The target is acylphosphatase from Kurthia.

Target sequence: MGRLSKWRDDYIVWHANRAQLPPYFEGEHCTQKIRFSGRVQNVGFRLELATLAKRLPLTGTVYNLENGDVEAILQGPSTAIHYVIAHMHQLKRAKVKKITSYELSPIAATKFDITPS

Starting minibinder sequence: SEERFIKIVNYKMPKGMRKFLKKYAKEFAKAFSEGDDEKFVKLYAKYYMIEAGEDDEEEALDDGEEVLDHLKLLKEEYEEAEANGGEVEEEEED

This is the structural model for those sequences.
Amino acid sequence: MGRLSKWRDDYIVWHANRAQLPPYFEGEHCTQKIRFSGRVQNVGFRLELATLAKRLPLTGTVYNLENGDVEAILQGPSTAIHYVIAHMHQLKRAKVKKITSYELSPIAATKFDITPS
Amino acid sequence: SEERFIKIVNYKMPKGMRKFLKKYAKEFAKAFSEGDDEKFVKLYAKYYMIEAGEDDEEEALDDGEEVLDHLKLLKEEYEEAEANGGEVEEEEED
Repeated sequence: MGRLSKWRDDYIVWHANRAQLPPYFEGEHCTQKIRFSGRVQNVGFRLELATLAKRLPLTGTVYNLENGDVEAILQGPSTAIHYVIAHMHQLKRAKVKKITSYELSPIAATKFDITPS
Repeated sequence: SEERFIKIVNYKMPKGMRKFLKKYAKEFAKAFSEGDDEKFVKLYAKYYMIEAGEDDEEEALDDGEEVLDHLKLLKEEYEEAEANGGEVEEEEED
């Protein structure tokens, strides 16, 4: 079964890289904490989000919560943040039932990382 | 046809997914060419659960729906590239 876990990660990266990016990133730079609820853990959600975010002018992190949610902190142009949220919402292999977000003060992050669970 | 399905899968699908879809290409190709989305997704879930040892059918069905969406997009891209008179480049096997 190790063979399938590797090609599933490769598929997730490939899937995220096929997304067509916005031609321009507009809007105010902001920092948002976003919580995704539903069937969002163990479906490659964090890997997809991180792969997509690294192609955008975003910094921050994404991590699992013990209650089964996934939480992300995204910093950058508001259009890029909204693009990531919309992309994750439409994933068929995950079932996002609820998305909540609120603005944070700027963070010192200089890149985008997955925080290990 | 099975042969055409394999060309579409080879067009841009990642290597492991290509190998999986080609292993069961006869059944996948039939469902895909007939436009039978429900059948394709059920076949995907069946064979994915066997290969992965996964027992969550809802998850496997959702995975299959996503894959099918992208196969349809790749088919259109492959056909557009083919119609423009070029040899369609396929991903190489390891």

All structures and binding outcomes here are computed predictions of the interface, and none has been tested by experiment.

Each variant is built on the best design so far, called the template, which at first is the starting minibinder. The variant carrying M17L and D69Q is predicted to diminish binding sharply. In the template, M17 in binder helix 2 rests against target W7 and Y11, while D69 in helix 4 forms a salt bridge with target K92. The variant cannot be placed reliably on the target, so the effects of the branched leucine and the missing charge cannot be traced. Neither mutation is kept.

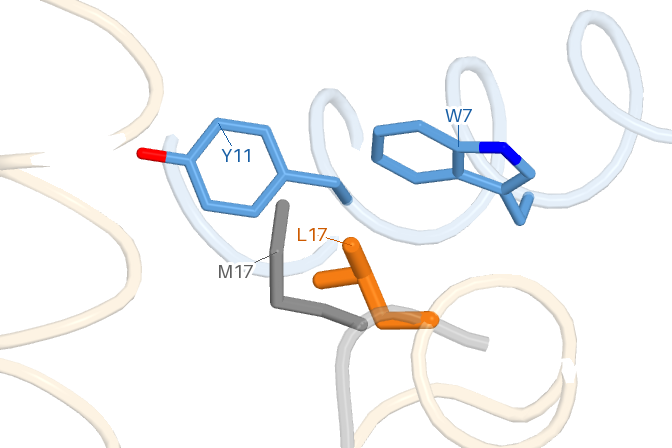
M17L beside target W7 and Y11, with the old side chain in gray, the new one in orange and target residues in blue. Dashes in these pictures mark polar contacts in a single prediction; a bond that most other predictions lack is treated as absent in the text.

Pairing E66L with V67E, both in helix 4, is also predicted to diminish binding greatly. Binder E66 hydrogen-bonds to target Y11, lies against H15 and forms a salt bridge with R93, and binder V67 touches the same tyrosine. No dependable model of the new complex emerges. Leucine cannot make the polar contacts, and glutamate puts a charge at a nonpolar contact, so either mutation could be responsible. The template is unchanged.

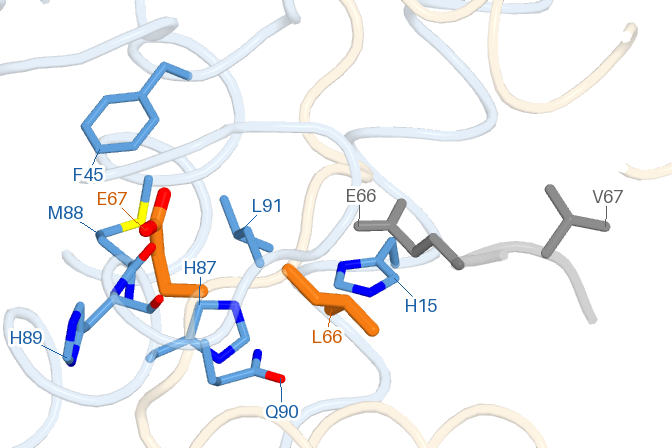
E66L and V67E, with the variant overlaid on the template's pose, near target residues including H15, F45 and L91.

Y48N with L74D is predicted to diminish binding and is not retained. In binder helix 3, Y48 packs against target W7 and hydrogen-bonds to R8, whereas the shorter asparagine makes no lasting contact. In helix 4, position 74 exchanges its packing against target W14 for a salt bridge with R18. The new charge pair apparently fails to make up for the packing lost at both tryptophans.

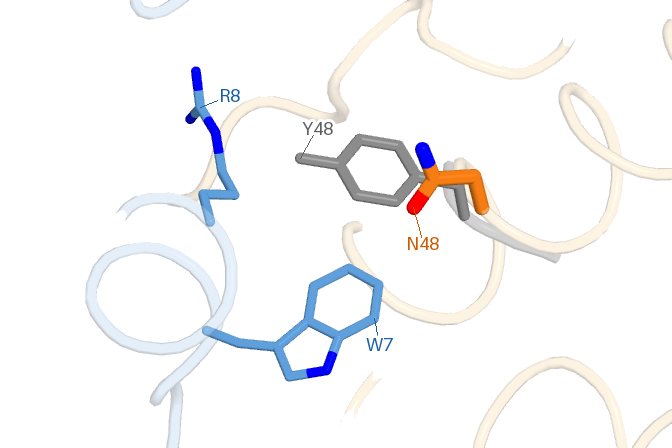
Y48N beside target W7 and R8.

Together, F20Q, E51M and E65D are predicted to diminish binding severely. In the template, F20 in helix 2 lies against target W7, E51 in helix 3 pairs with target R3, and E65 in helix 4 only grazes target K92. Removing an aromatic contact or a salt bridge could be costly, but the variant's placement is too uncertain to tell. All three mutations are dropped.

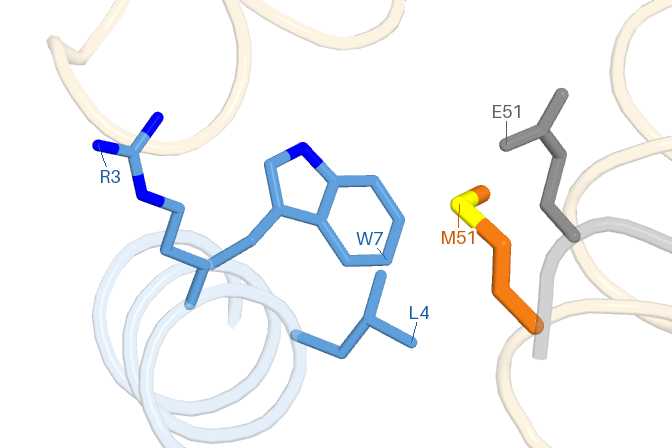
E51M near target R3, L4 and W7.

The combination of D63F and H70S in helix 4 is predicted to boost binding. Binder D63 forms a salt bridge with target R8, while the phenylalanine packs against R8, Y11 and R93. An aromatic ring plausibly suits this site because both tyrosine and arginine offer flat surfaces. At position 70, serine gives up the histidine's contacts with target H15, stays against W14 and hydrogen-bonds to Y11. Binder M13 also gains contact with target Y11, and binder E58 pairs with target R39. Neither mutation can be credited alone, and both enter the template.

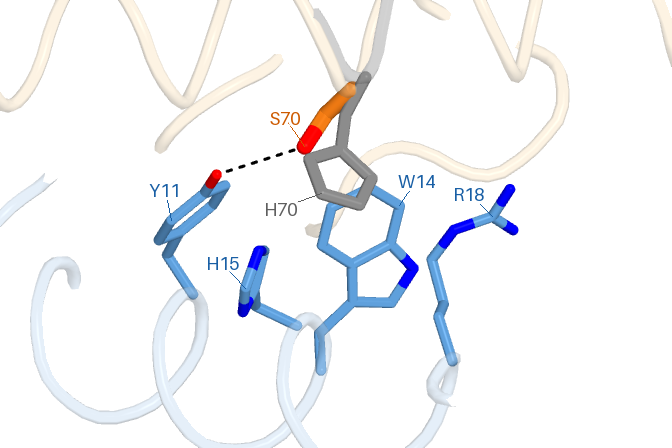
H70S among target Y11, W14, H15 and R18.

On this new template, M13K and D62A are predicted to diminish binding. M13, in a binder loop, covers target Y11 and W14, but lysine holds no steady contact there, and the backbone hydrogen bond from binder K12 to target W14 disappears. Alanine at 62 still touches target R93 but loses the aspartate's salt bridges with R39 and K95. The hydrophobic and electrostatic losses may both contribute, and the variant is set aside.

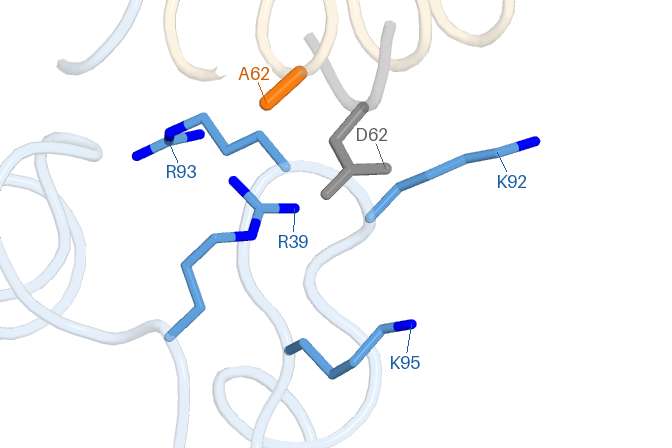
D62A near target R39, K92, R93 and K95.

A variant with K12A and E77R is likewise predicted to diminish binding. The hydrogen bond from binder loop position 12 to target W14 survives, as expected for a backbone contact. In helix 4, however, the salt bridge between E77 and target R18 gives way to two arginines in close proximity. This charge reversal is the likelier cause, and the template stands.

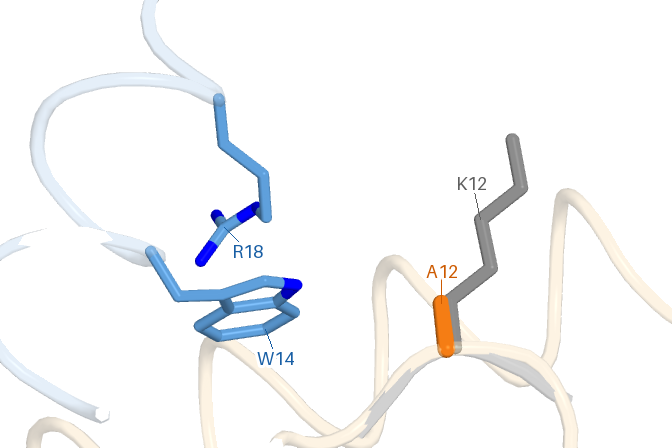
K12A beside target W14 and R18.

Y78F and N84G leave predicted binding essentially unchanged. Both positions lie in binder helix 4, and neither engages the target steadily before or after mutation, which probably explains the indifference. They are not carried forward.

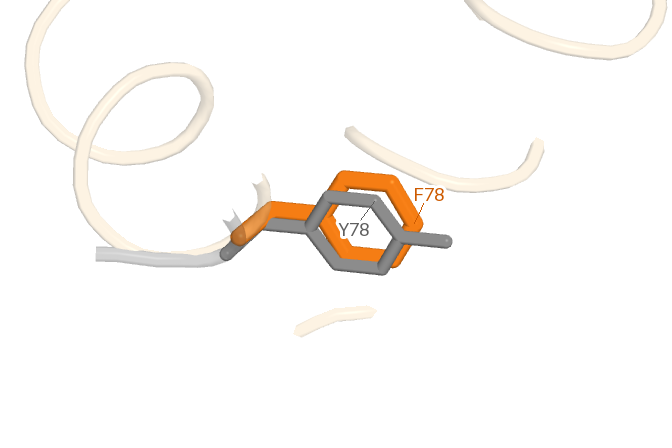
Y78F, with no target residue near enough to be drawn.

Introducing Y44D, L73Y and E77S is predicted to diminish binding. Binder position 44 in helix 3 loses a marginal contact with target W7. The new Y73 leans on target R18, and binder D69 and S70 make polar contacts with that arginine, but serine at 77 no longer engages it. Farther away, binder E58 releases target R39 and binder F63 leaves target R8. The new contacts around R18 seem not to offset these losses, and the mutations are discarded.

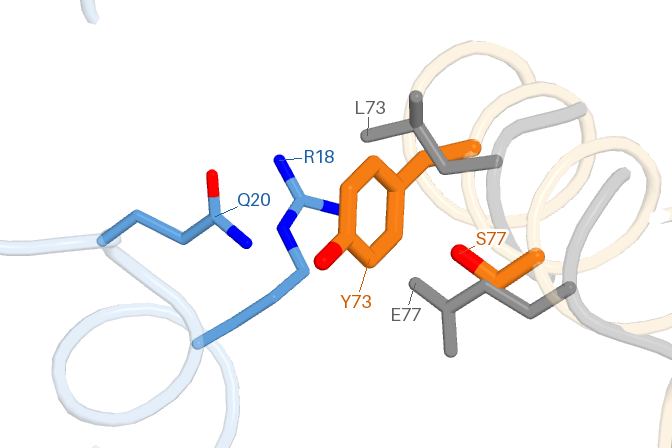
L73Y and E77S near target R18 and Q20.

E51I combined with D69W is predicted to diminish binding as well. Isoleucine at 51 packs against target L4, which the template's glutamate only brushes. Tryptophan at 69 remains against target K92 but cannot form the aspartate's salt bridge. A bulky neutral ring may suit this lysine less well than an acid does, although its effect is not separated from that of E51I. The template is retained.

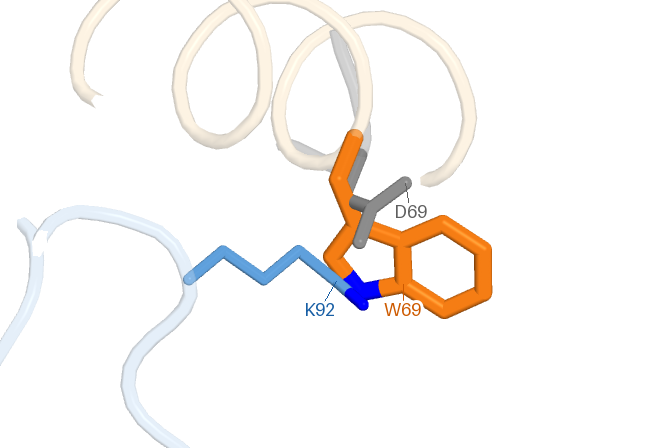
D69W beside target K92.

The helix 4 mutations E59I, E65A and L73Q are jointly predicted to boost binding. In the template, E59 pairs with target R8 and touches V43. Isoleucine forgoes that salt bridge and packs against target R39 and V43, where a branched hydrocarbon may better match the valine and the arginine's aliphatic stem. Alanine at 65 has less contact with target K92, and position 73 remains at the fringe of target R18. Binder E66 also no longer sits close to the like-charged target E48. The individual contributions are unresolved, and all three mutations join the template.

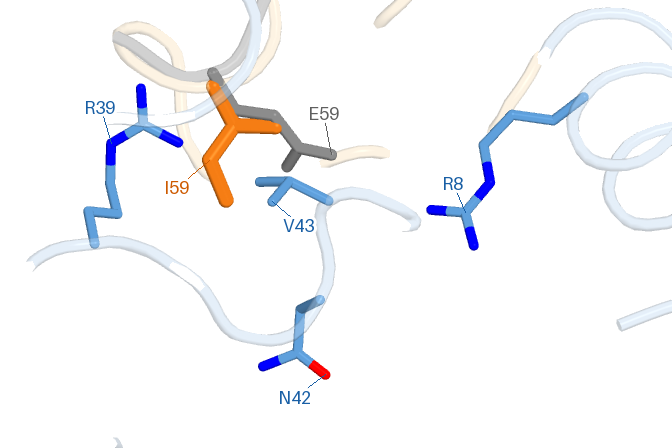
E59I among target R8, R39, N42 and V43.

M13I and Y48M are predicted to diminish binding markedly and are not adopted. Isoleucine at 13 keeps the contact with target W14 but not Y11, and methionine at 48 only skims target W7 and R8, where tyrosine packed against W7. Target Y11 also loses its packing with binder P14 and its hydrogen bond with binder S70. Hydrophobicity alone therefore seems insufficient at this aromatic surface, where side-chain shape and reach probably matter too.

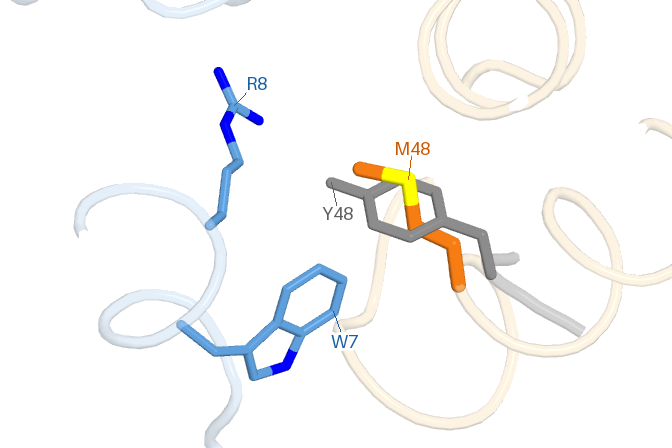
Y48M beside target W7 and R8.

The variant bearing D62W, E66I and E77Q is predicted to diminish binding steeply. It removes acids along helix 4 that pair with basic target residues: D62 with R39 and K95, E66 with R93, and E77 with R18. Binder E66 also hydrogen-bonds to target Y11 and the R93 backbone. No reliable bound arrangement is found, so lost charge complementarity is an inference from the template alone, which stays in place.

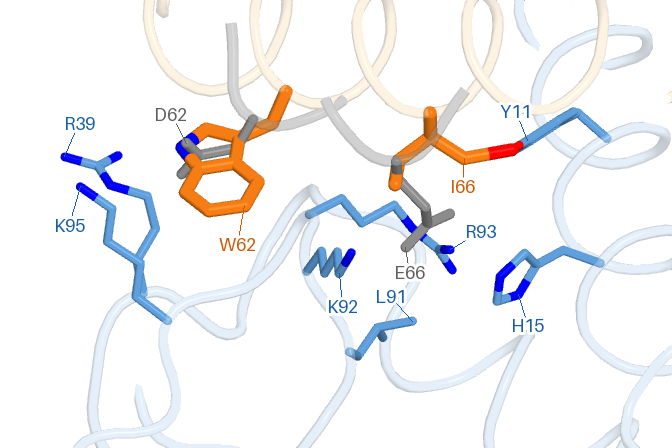
E66I and D62W near target Y11, H15, R39, R93 and K95.

With P14L, Y48A and E66Q, binding is predicted to diminish. Leucine in the binder loop preserves the proline's contacts with target Y11 and W14 and adds D10. Glutamine at 66 forms hydrogen bonds involving target Y11, H15, K92 and R93, but has no charge for the R93 salt bridge. Alanine at 48 loses target W7 altogether. The missing ring, the missing charge or both may outweigh the added contacts, and none of the mutations is kept.

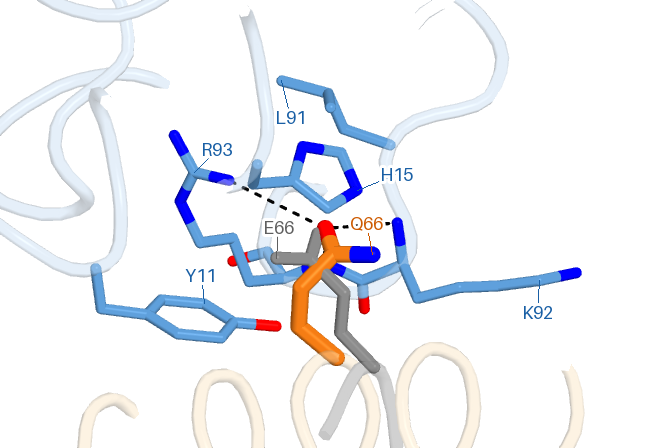
E66Q among target Y11, H15, L91, K92 and R93.

Predicted binding holds roughly level with P14M and D69E. Methionine at 14 reaches target W7 and D10 as well as Y11 and W14, while glutamate at 69 touches target K92 without forming a salt bridge. Either both mutations are tolerated or their effects cancel, so neither the proline nor that salt bridge appears indispensable. The template is not replaced.

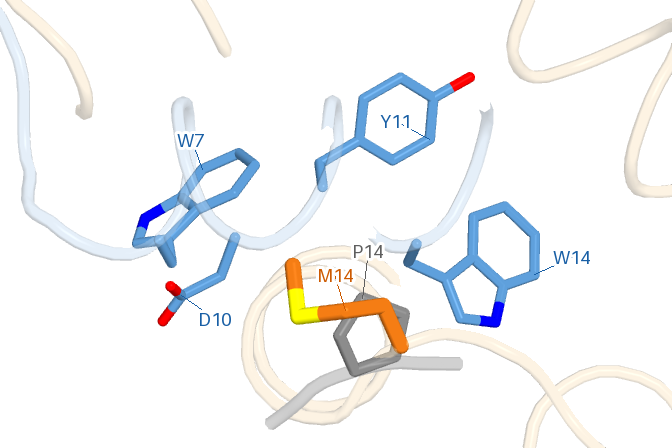
P14M near target W7, D10, Y11 and W14.

A65K together with S70Q is predicted to have little effect on binding. Lysine at 65 brings a positive charge close to target K95. Glutamine at 70 loses the serine's hydrogen bond to target Y11, but stays against W14, touches H15 and hydrogen-bonds to R18. These new contacts may balance the repulsion and the lost bond. The mutations are not carried forward.

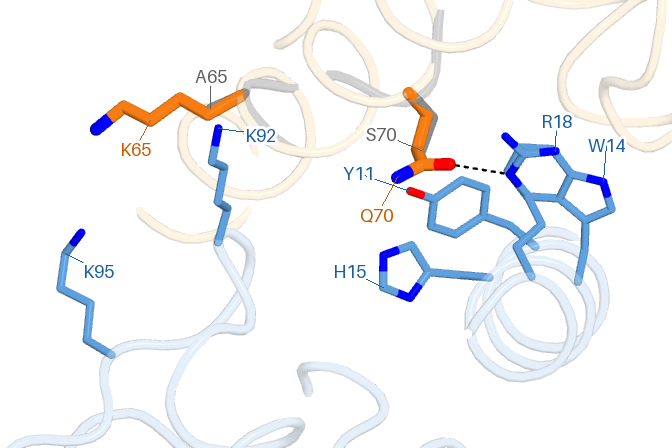
S70Q and A65K near target Y11, W14, H15, R18, K92 and K95.

The best design overall carries E59I, D63F, E65A, H70S and L73Q, all in helix 4, and is predicted to bind better than the starting minibinder, with a confidently modelled interface.

Final sequence: SEERFIKIVNYKMPKGMRKFLKKYAKEFAKAFSEGDDEKFVKLYAKYYMIEAGEDDEEIALDFGAEVLDSLKQLKEEYEEAEANGGEVEEEEED

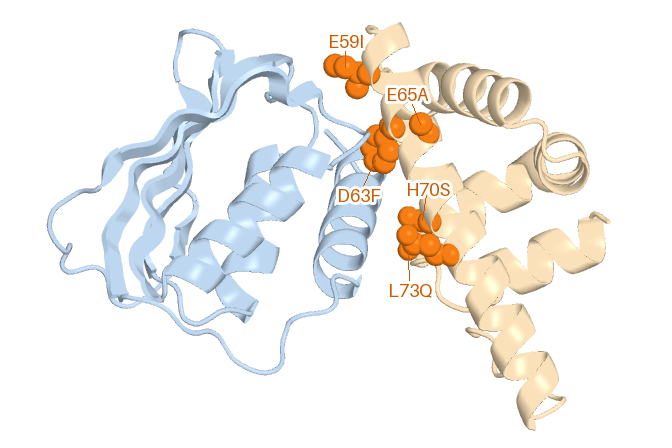
The final complex, with the target in pale blue, the binder in pale orange and side chains that differ from the start as orange spheres.

The predictions favor a binder that covers the target's helical aromatic residues W7, Y11 and W14 with well-fitted nonpolar side chains. Binder M13, P14, M17, F20, Y48, V67 and L74 provide this cover, with methionine apparently preferred at 13 and tyrosine at 48. The favored design also has an aromatic ring at 63 against target R8, Y11 and R93, and a branched hydrophobic residue at 59 against target R39 and V43. Acids are favored at binder 62, 66 and 77, facing target R39 and K95, R93, and R18, respectively. There appears to be latitude for proline or methionine at 14, aspartate or glutamate at 69, and serine or glutamine at 70.

The predictions argue against putting polar or charged residues into the nonpolar cover, shortening the side chains at 13 or 48, neutralizing the acids at 62, 66 or 77, and placing a positive charge at 77 opposite target R18. Because every variant combines mutations, these preferences for individual positions remain inferences.